Student: Which surface of the target, a bacterial XRE family transcriptional regulator, does this antibody Fv cover?

The target is: MAKCHISNTIRVLRFNHHEMTQQQLADLVGVTRQTIVAIENGKYSPSLELAFKISRVFNLGVEDIFSYTEEQEK

The starting Fv is: VH: QVQLVQSGAEVKKPGASVKVSCKGSGYNFTAFFIHWVRQAPGQRLEWIGEILPGKNTIRYNQKFKGRVTLTVDISASTAYMELSSLRSEDTAVYYCARVGGGGGGIDIWGQGTLVTVSS VL: DVVMTQSPLSLPVTPGEPASISCRSSQSLLLGDIWTLLNWYLQKPGQSPQLLIYGASNRASGVPDRFSGSGSGTDFTLKISRVEAEDVGVYYCMQDLQRPYTFGQGTKVEIK

A model of the two together, with the target as the first chain:
Amino acid sequence: MAKCHISNTIRVLRFNHHEMTQQQLADLVGVTRQTIVAIENGKYSPSLELAFKISRVFNLGVEDIFSYTEEQEK
Amino acid sequence: QVQLVQSGAEVKKPGASVKVSCKGSGYNFTAFFIHWVRQAPGQRLEWIGEILPGKNTIRYNQKFKGRVTLTVDISASTAYMELSSLRSEDTAVYYCARVGGGGGGIDIWGQGTLVTVSS
Amino acid sequence: DVVMTQSPLSLPVTPGEPASISCRSSQSLLLGDIWTLLNWYLQKPGQSPQLLIYGASNRASGVPDRFSGSGSGTDFTLKISRVEAEDVGVYYCMQDLQRPYTFGQGTKVEIK
Repeated sequence: MAKCHISNTIRVLRFNHHEMTQQQLADLVGVTRQTIVAIENGKYSPSLELAFKISRVFNLGVEDIFSYTEEQEK
Repeated sequence: QVQLVQSGAEVKKPGASVKVSCKGSGYNFTAFFIHWVRQAPGQRLEWIGEILPGKNTIRYNQKFKGRVTLTVDISASTAYMELSSLRSEDTAVYYCARVGGGGGGIDIWGQGTLVTVSS
Repeated sequence: DVVMTQSPLSLPVTPGEPASISCRSSQSLLLGDIWTLLNWYLQKPGQSPQLLIYGASNRASGVPDRFSGSGSGTDFTLKISRVEAEDVGVYYCMQDLQRPYTFGQGTKVEIK
């Protein structure tokens, strides 16, 4: 897979939210644990719908959790 | 050991501003929200807001809209709460706090900073 | 805002006897059928608050097992099975489901 330009703070948010596990977050938003792992590790960019679902779990905005960084390549 | 150490007591006049500091030690400062909570004499605890160091994730209690600003200095592992346009009812002990390492709710509290607003 | 209502507001106790404190929220504190976001704190005289119970029923690290929490939805209870002199102070429930996070009025526990 190509490098993902979407970064996130999901791991930090899970810790700050009663040490929520990846499986618990996956259950809350209707995906597999492996999907949450891939998103956290920057291997997979979530769909817009999934990004909103994750954001609502933490009662935050999408851009509070996900960031887009435009890299300049040489 | 994880600690939050706050700046000393302040006496202010109405209309002034106050900036309370909160230095974190013994943990990864950018991995945890810093929450700010106050308690006026004889009153319940009141959540002011939160900030995640390293990211600009900030949330305020709308009761303080426009009067409170939360900032951090990551290199100093220090969070700041500034409250402007002070009123006598802002007299309170101000706490910083973070989530405990065991995943419970807010469990690690600073010692508190008394801010007194009097004419 | 979620309103948290405690009862009683004052609770005189005799050491060695049980104590019970109620907390009611104006809306459910359940997240996704999984978590109840209700916490209990003790503020001893002259001290910062300390966490006793998180997630309605989980004791925080170092909290004696005489403290227990129960409840779901909107109705919650903190119980102390055998009150000790060191348990005096003000007990607060707090919800962290919805910002702004809110606390109950407090229940002052004191020795008779």

Tutor: It covers a patch of helices, loops and a short strand, mixing hydrophobic and polar side chains. All structures and outcomes here come from computed predictions, not from measurement. Antibody residues carry H: or L: for the heavy or light chain, target residues have no prefix, and numbering is sequential along each chain.

Student: What happens with L:Leu37 to Thr and L:Asp96 to Thr?

Tutor: Predicted binding stays about level. L:Leu37 rests against His18 and L:Asp96 hydrogen-bonds to it, while both threonines hardly reach it. The contacts don't explain why this is tolerated. The parent sequence, meaning the best design so far, stays as it is.

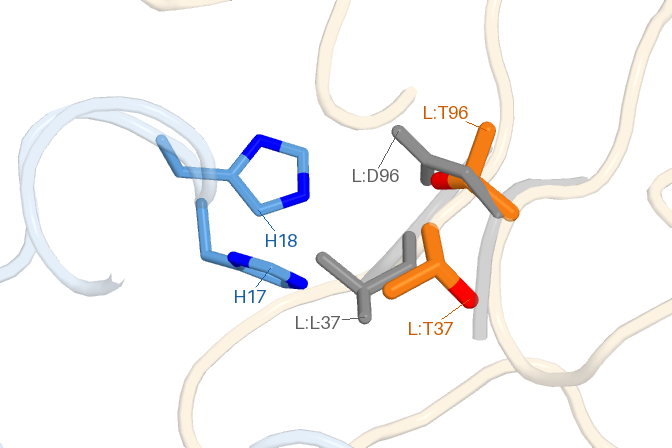
L:Leu37 to Thr and L:Asp96 to Thr near His17 and His18, with old side chains gray, new ones orange and target residues blue. Each close-up shows one of several predicted models, with close polar atoms joined by dashes; some don't hold up in repeat predictions, and the text doesn't count them.

Student: And H:Phe32 to Trp with L:Ile34 to Arg?

Tutor: The prediction is essentially unchanged. The tryptophan reaches Phe15, while the arginine gives up isoleucine's contact with Leu28, so the swaps may offset each other.

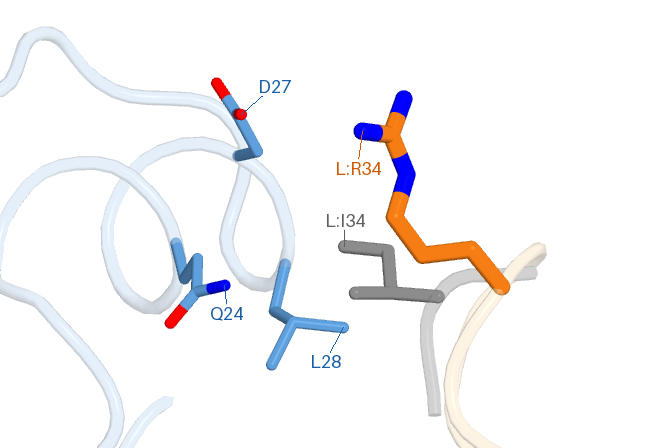
L:Ile34 to Arg beside Gln24, Asp27 and Leu28.

Student: What about H:Val99 to His with L:Leu97 to Gln?

Tutor: That variant comes out behind in the prediction. H:Val99, in CDR-H3, lies against Asn16, and L:Leu97 grazes Asn59. The variant cannot be placed reliably, so its contacts are unknown.

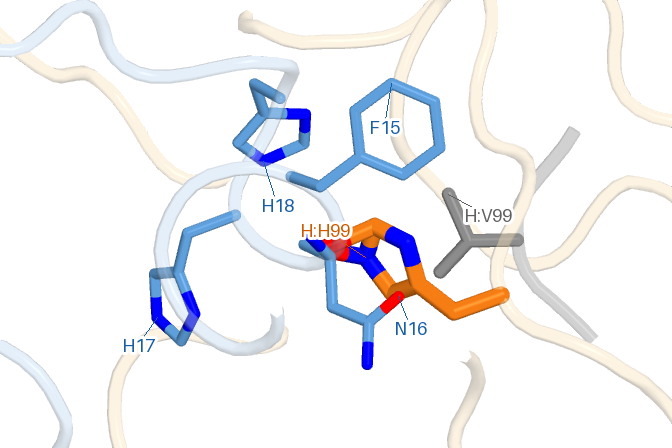
H:Val99 to His near Phe15, Asn16 and His18.

Student: H:Arg59 to Lys with H:Val99 to Ser?

Tutor: This is a predicted loss. The arginine touches Leu60 and forms a salt bridge with Asp64. Lysine keeps the charge and serine offers Asn16 less surface, but the pose is too uncertain to blame either.

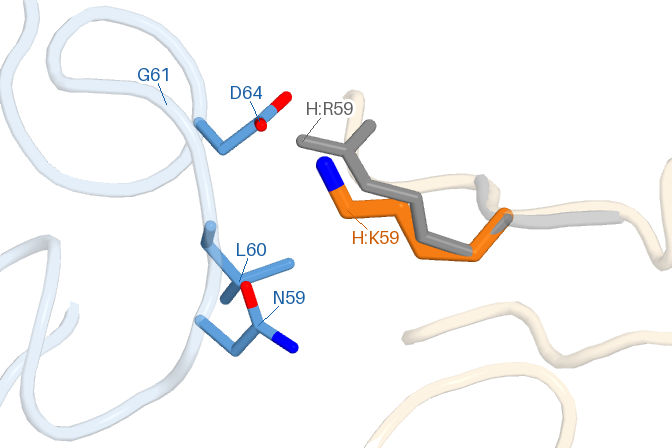
H:Arg59 to Lys, laid onto the parent's pose, near Leu60 and Asp64.

Student: How does H:Gly102 to Thr with L:Trp35 to Asp fare?

Tutor: It roughly ties in the prediction. The tryptophan spreads across His17, His18, Met20 and Gln24, whereas aspartate hydrogen-bonds to His18. The threonine only skims Phe15 and Glu19. The big ring seems dispensable.

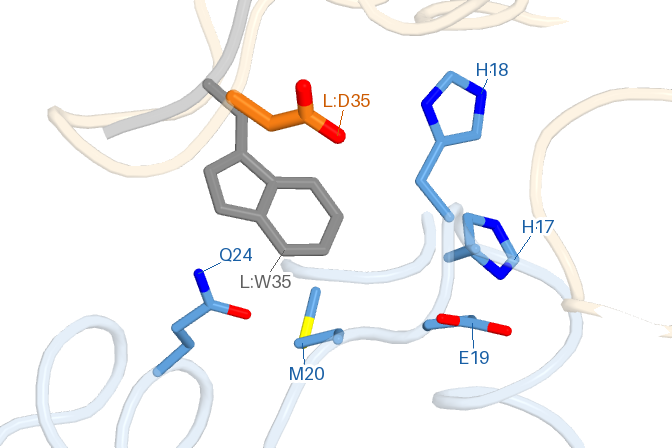
L:Trp35 to Asp beside His17, His18, Met20 and Gln24.

Student: And H:Phe33 to Tyr with H:Gly104 to Glu?

Tutor: Together they are predicted to impair binding. H:Phe33 sits against Leu13 and Asn16, and H:Gly104 lies near His18. An added hydroxyl or charge might fit poorly, but no trustworthy pose confirms that.

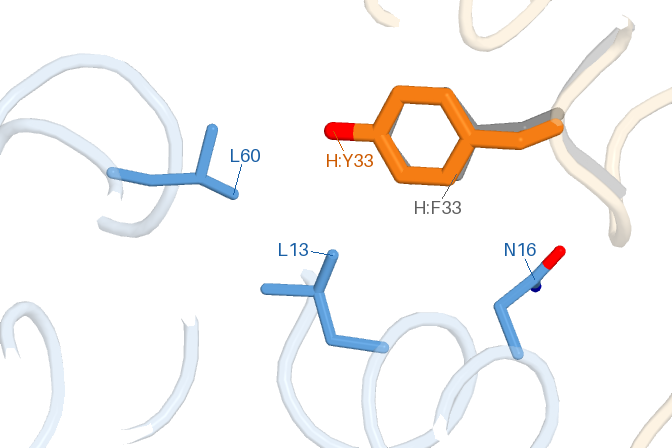
H:Phe33 to Tyr, laid onto the parent's pose, near Leu13, Asn16 and Leu60.

Student: What of H:Val99 to Asn with H:Gly104 to Ala?

Tutor: The prediction puts it behind, again without a dependable pose. CDR-H3 may need valine's shape beside Asn16, glycine's flexibility beside His18, or both.

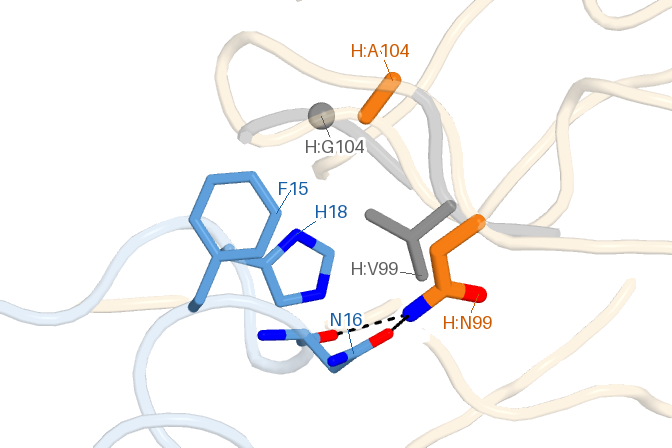
H:Val99 to Asn and H:Gly104 to Ala near Phe15, Asn16 and His18.

Student: H:Gly54 to Leu with L:Trp35 to Leu?

Tutor: This brings a large predicted gain, and both swaps enter the parent sequence. In CDR-H2, H:Leu54 meets Thr9, where glycine has no stable contact. In CDR-L1, the smaller L:Leu35 keeps only Met20, and neighboring L:Ile34 reaches Asp27. Added hydrophobic surface or an easier loop fit could be responsible.

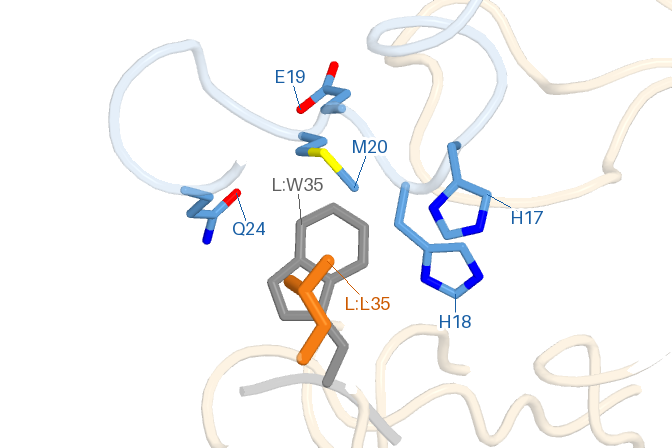
L:Trp35 to Leu beside His17, His18, Met20 and Gln24.

Student: What about H:Ala31 to Tyr with H:Arg59 to Thr?

Tutor: It comes out ahead in the prediction and becomes the parent sequence. The tyrosine keeps the backbone hydrogen bond to Asn16 and adds packing against Val12. The threonine loses the Asp64 salt bridge and most contact with Leu60, so that bridge appears inessential.

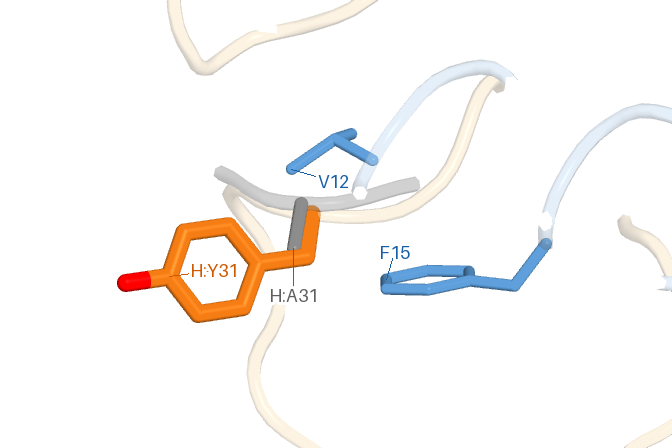
H:Ala31 to Tyr near Val12 and Phe15.

Student: And H:Gly104 to Gln with L:Leu97 to Ser?

Tutor: The predicted loss is large. The serine preserves a backbone hydrogen bond to Asn59, the glutamine finds no lasting partner, and L:Ile34 leaves Asp27. Every variant replacing H:Gly104 falls behind, suggesting that side chains disturb this loop, though each carries a second swap.

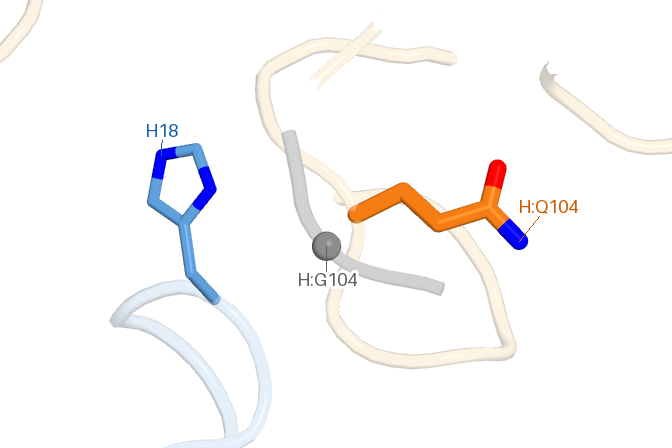
H:Gly104 to Gln beside His18.

Student: How about H:Tyr31 to Glu with H:Thr57 to Leu?

Tutor: The pair is predicted to improve binding, and both join the parent sequence. The glutamate retains the Val12 and Asn16 contacts and adds a salt bridge to Arg11. The leucine extends threonine's Asp64 contact to hydrophobic Leu60. The backbones of H:Gly103 and H:Gly105 also gain hydrogen bonds to His18. Either swap could be contributing.

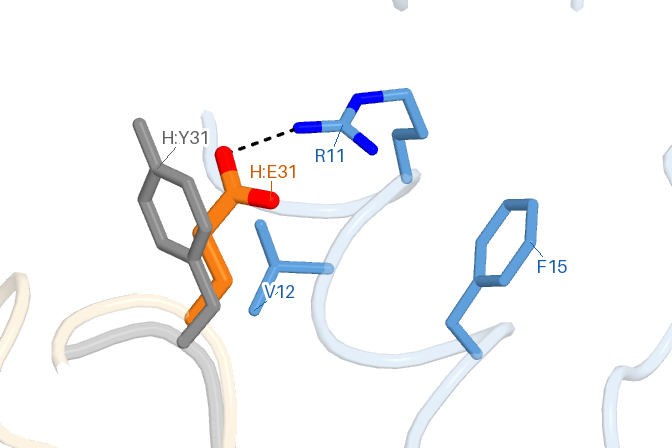
H:Tyr31 to Glu near Arg11, Val12 and Phe15.

Student: L:Asn39 to Gly with L:Tyr54 to Leu?

Tutor: That falls behind in the prediction. Both original residues just brush His18. Leucine, at a framework position, now presses against it, while glycine loses touch. CDR-H3 trades its His18 bonds from H:Gly103 and H:Gly105 for one from H:Gly104, possibly a poorer arrangement.

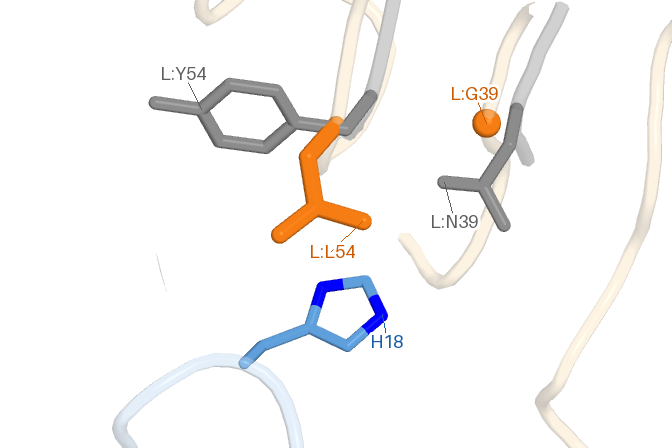
L:Tyr54 to Leu and L:Asn39 to Gly around His18.

Student: And H:Gly105 to Asn with L:Leu37 to Tyr?

Tutor: These are predicted to impair binding. Tyrosine contacts His18 as leucine does, but the backbone bonds from H:Gly103 and H:Gly105 to His18 disappear. Extra bulk may crowd that histidine.

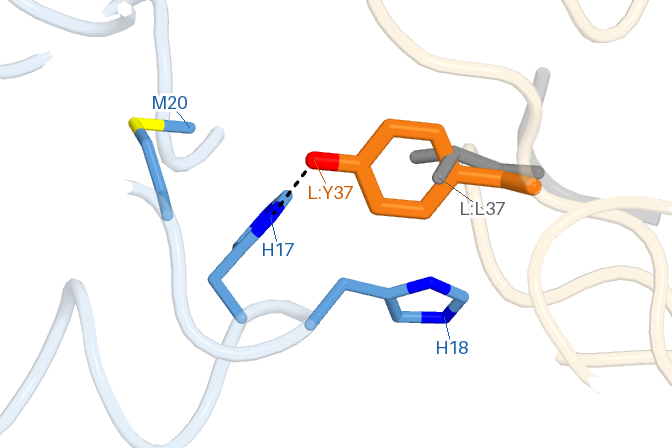
L:Leu37 to Tyr near His17, His18 and Met20.

Student: What happens with H:Leu57 to Phe and L:Arg99 to Gln?

Tutor: The variant comes out far behind in the prediction. Phenylalanine still covers Leu60 and Asp64, but nearby H:Lys55 loses its hydrogen bonds to the Glu63 and Asp64 backbone. Glutamine forfeits arginine's bonds to the Phe58 and Asn59 backbone, plus its Leu60 contact. The ring's bulk or glutamine's shorter reach could be at fault.

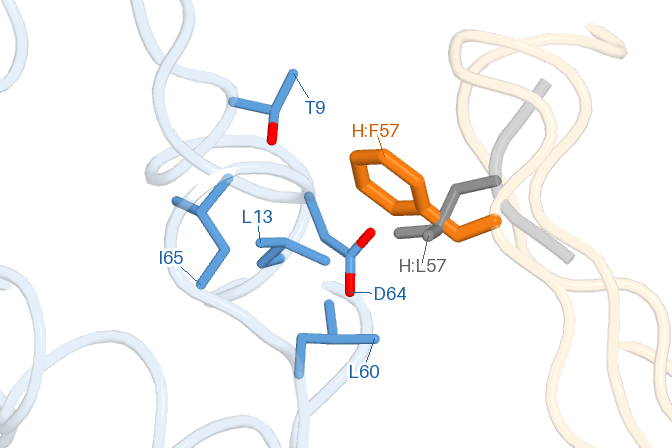
H:Leu57 to Phe near Leu13, Leu60 and Asp64.

Student: H:Val99 to Ser with L:Leu37 to Ser?

Tutor: A large predicted loss follows. H:Ser99 hydrogen-bonds to Asn16 instead of packing against it, L:Ser37 scarcely reaches His18, and the glycine bonds to His18 vanish. The new polar bond apparently cannot make up for all that.

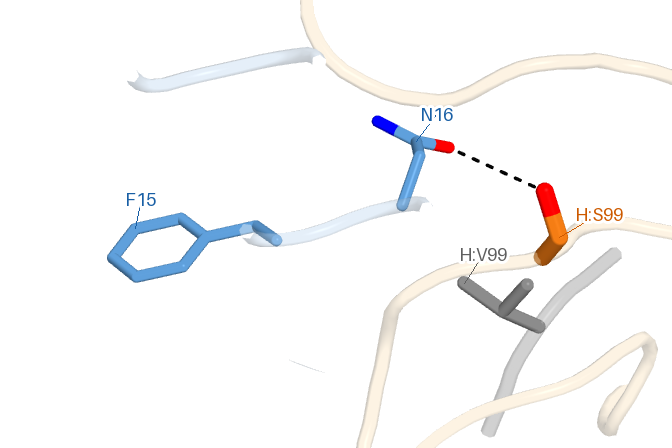
H:Val99 to Ser beside Phe15 and Asn16.

Student: And H:Phe33 to His with H:Val99 to His?

Tutor: They are predicted to impair binding sharply. Both histidines hydrogen-bond to Asn16, but phenylalanine's contact with Leu13 goes, as do the glycine bonds to His18. This spot seems to prefer nonpolar side chains.

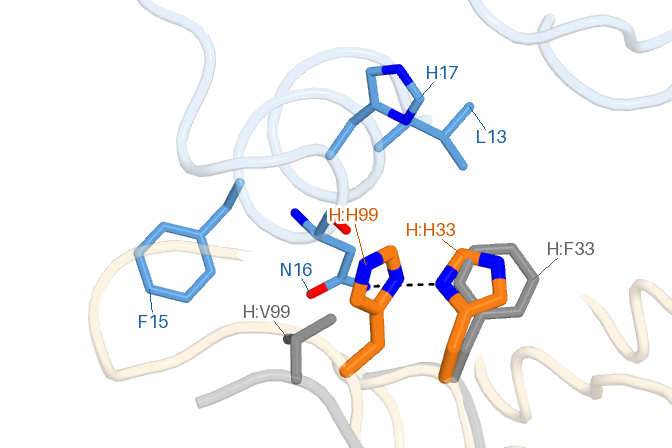
H:Phe33 to His and H:Val99 to His near Leu13, Phe15 and Asn16.

Student: Which design leads overall?

Tutor: The one carrying H:Glu31, H:Leu54, H:Leu57, H:Thr59 and L:Leu35. It is far ahead of the start in the prediction, with a confidently modelled interface.

Its sequence is: VH: QVQLVQSGAEVKKPGASVKVSCKGSGYNFTEFFIHWVRQAPGQRLEWIGEILPLKNLITYNQKFKGRVTLTVDISASTAYMELSSLRSEDTAVYYCARVGGGGGGIDIWGQGTLVTVSS VL: DVVMTQSPLSLPVTPGEPASISCRSSQSLLLGDILTLLNWYLQKPGQSPQLLIYGASNRASGVPDRFSGSGSGTDFTLKISRVEAEDVGVYYCMQDLQRPYTFGQGTKVEIK

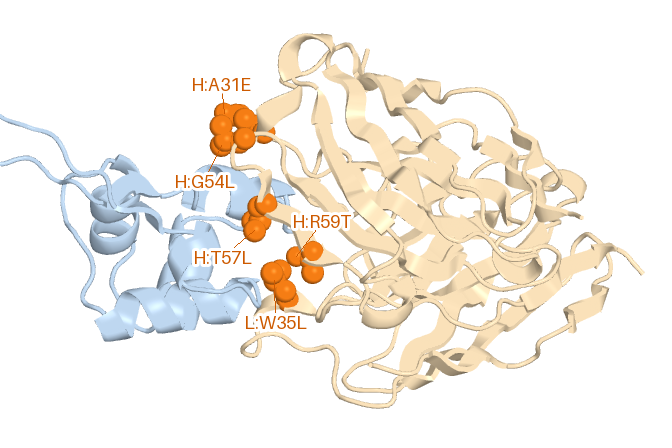
The final complex, with the target pale blue, the binder pale orange and side chains that differ from the start as orange spheres.

Student: So what does this target want from a binder?

Tutor: Since the swaps come in pairs, preferences at single positions are inferences. At the center, the predictions favor nonpolar H:Phe33 and H:Val99 around Asn16, with L:Leu37 and a glycine-rich CDR-H3 backbone against His18. Around that, they favor acidic H:Glu31 by Arg11, aliphatic H:Leu54 and H:Leu57 on Val12 and Leu60, and long, basic H:Lys55 and L:Arg99 reaching the target's backbone. They do not require the ring of L:Trp35 or the charge of H:Arg59. They disfavor polar replacements for H:Phe33 or H:Val99, side chains in place of H:Gly104 or H:Gly105, and enlarging H:Leu57 while giving up L:Arg99.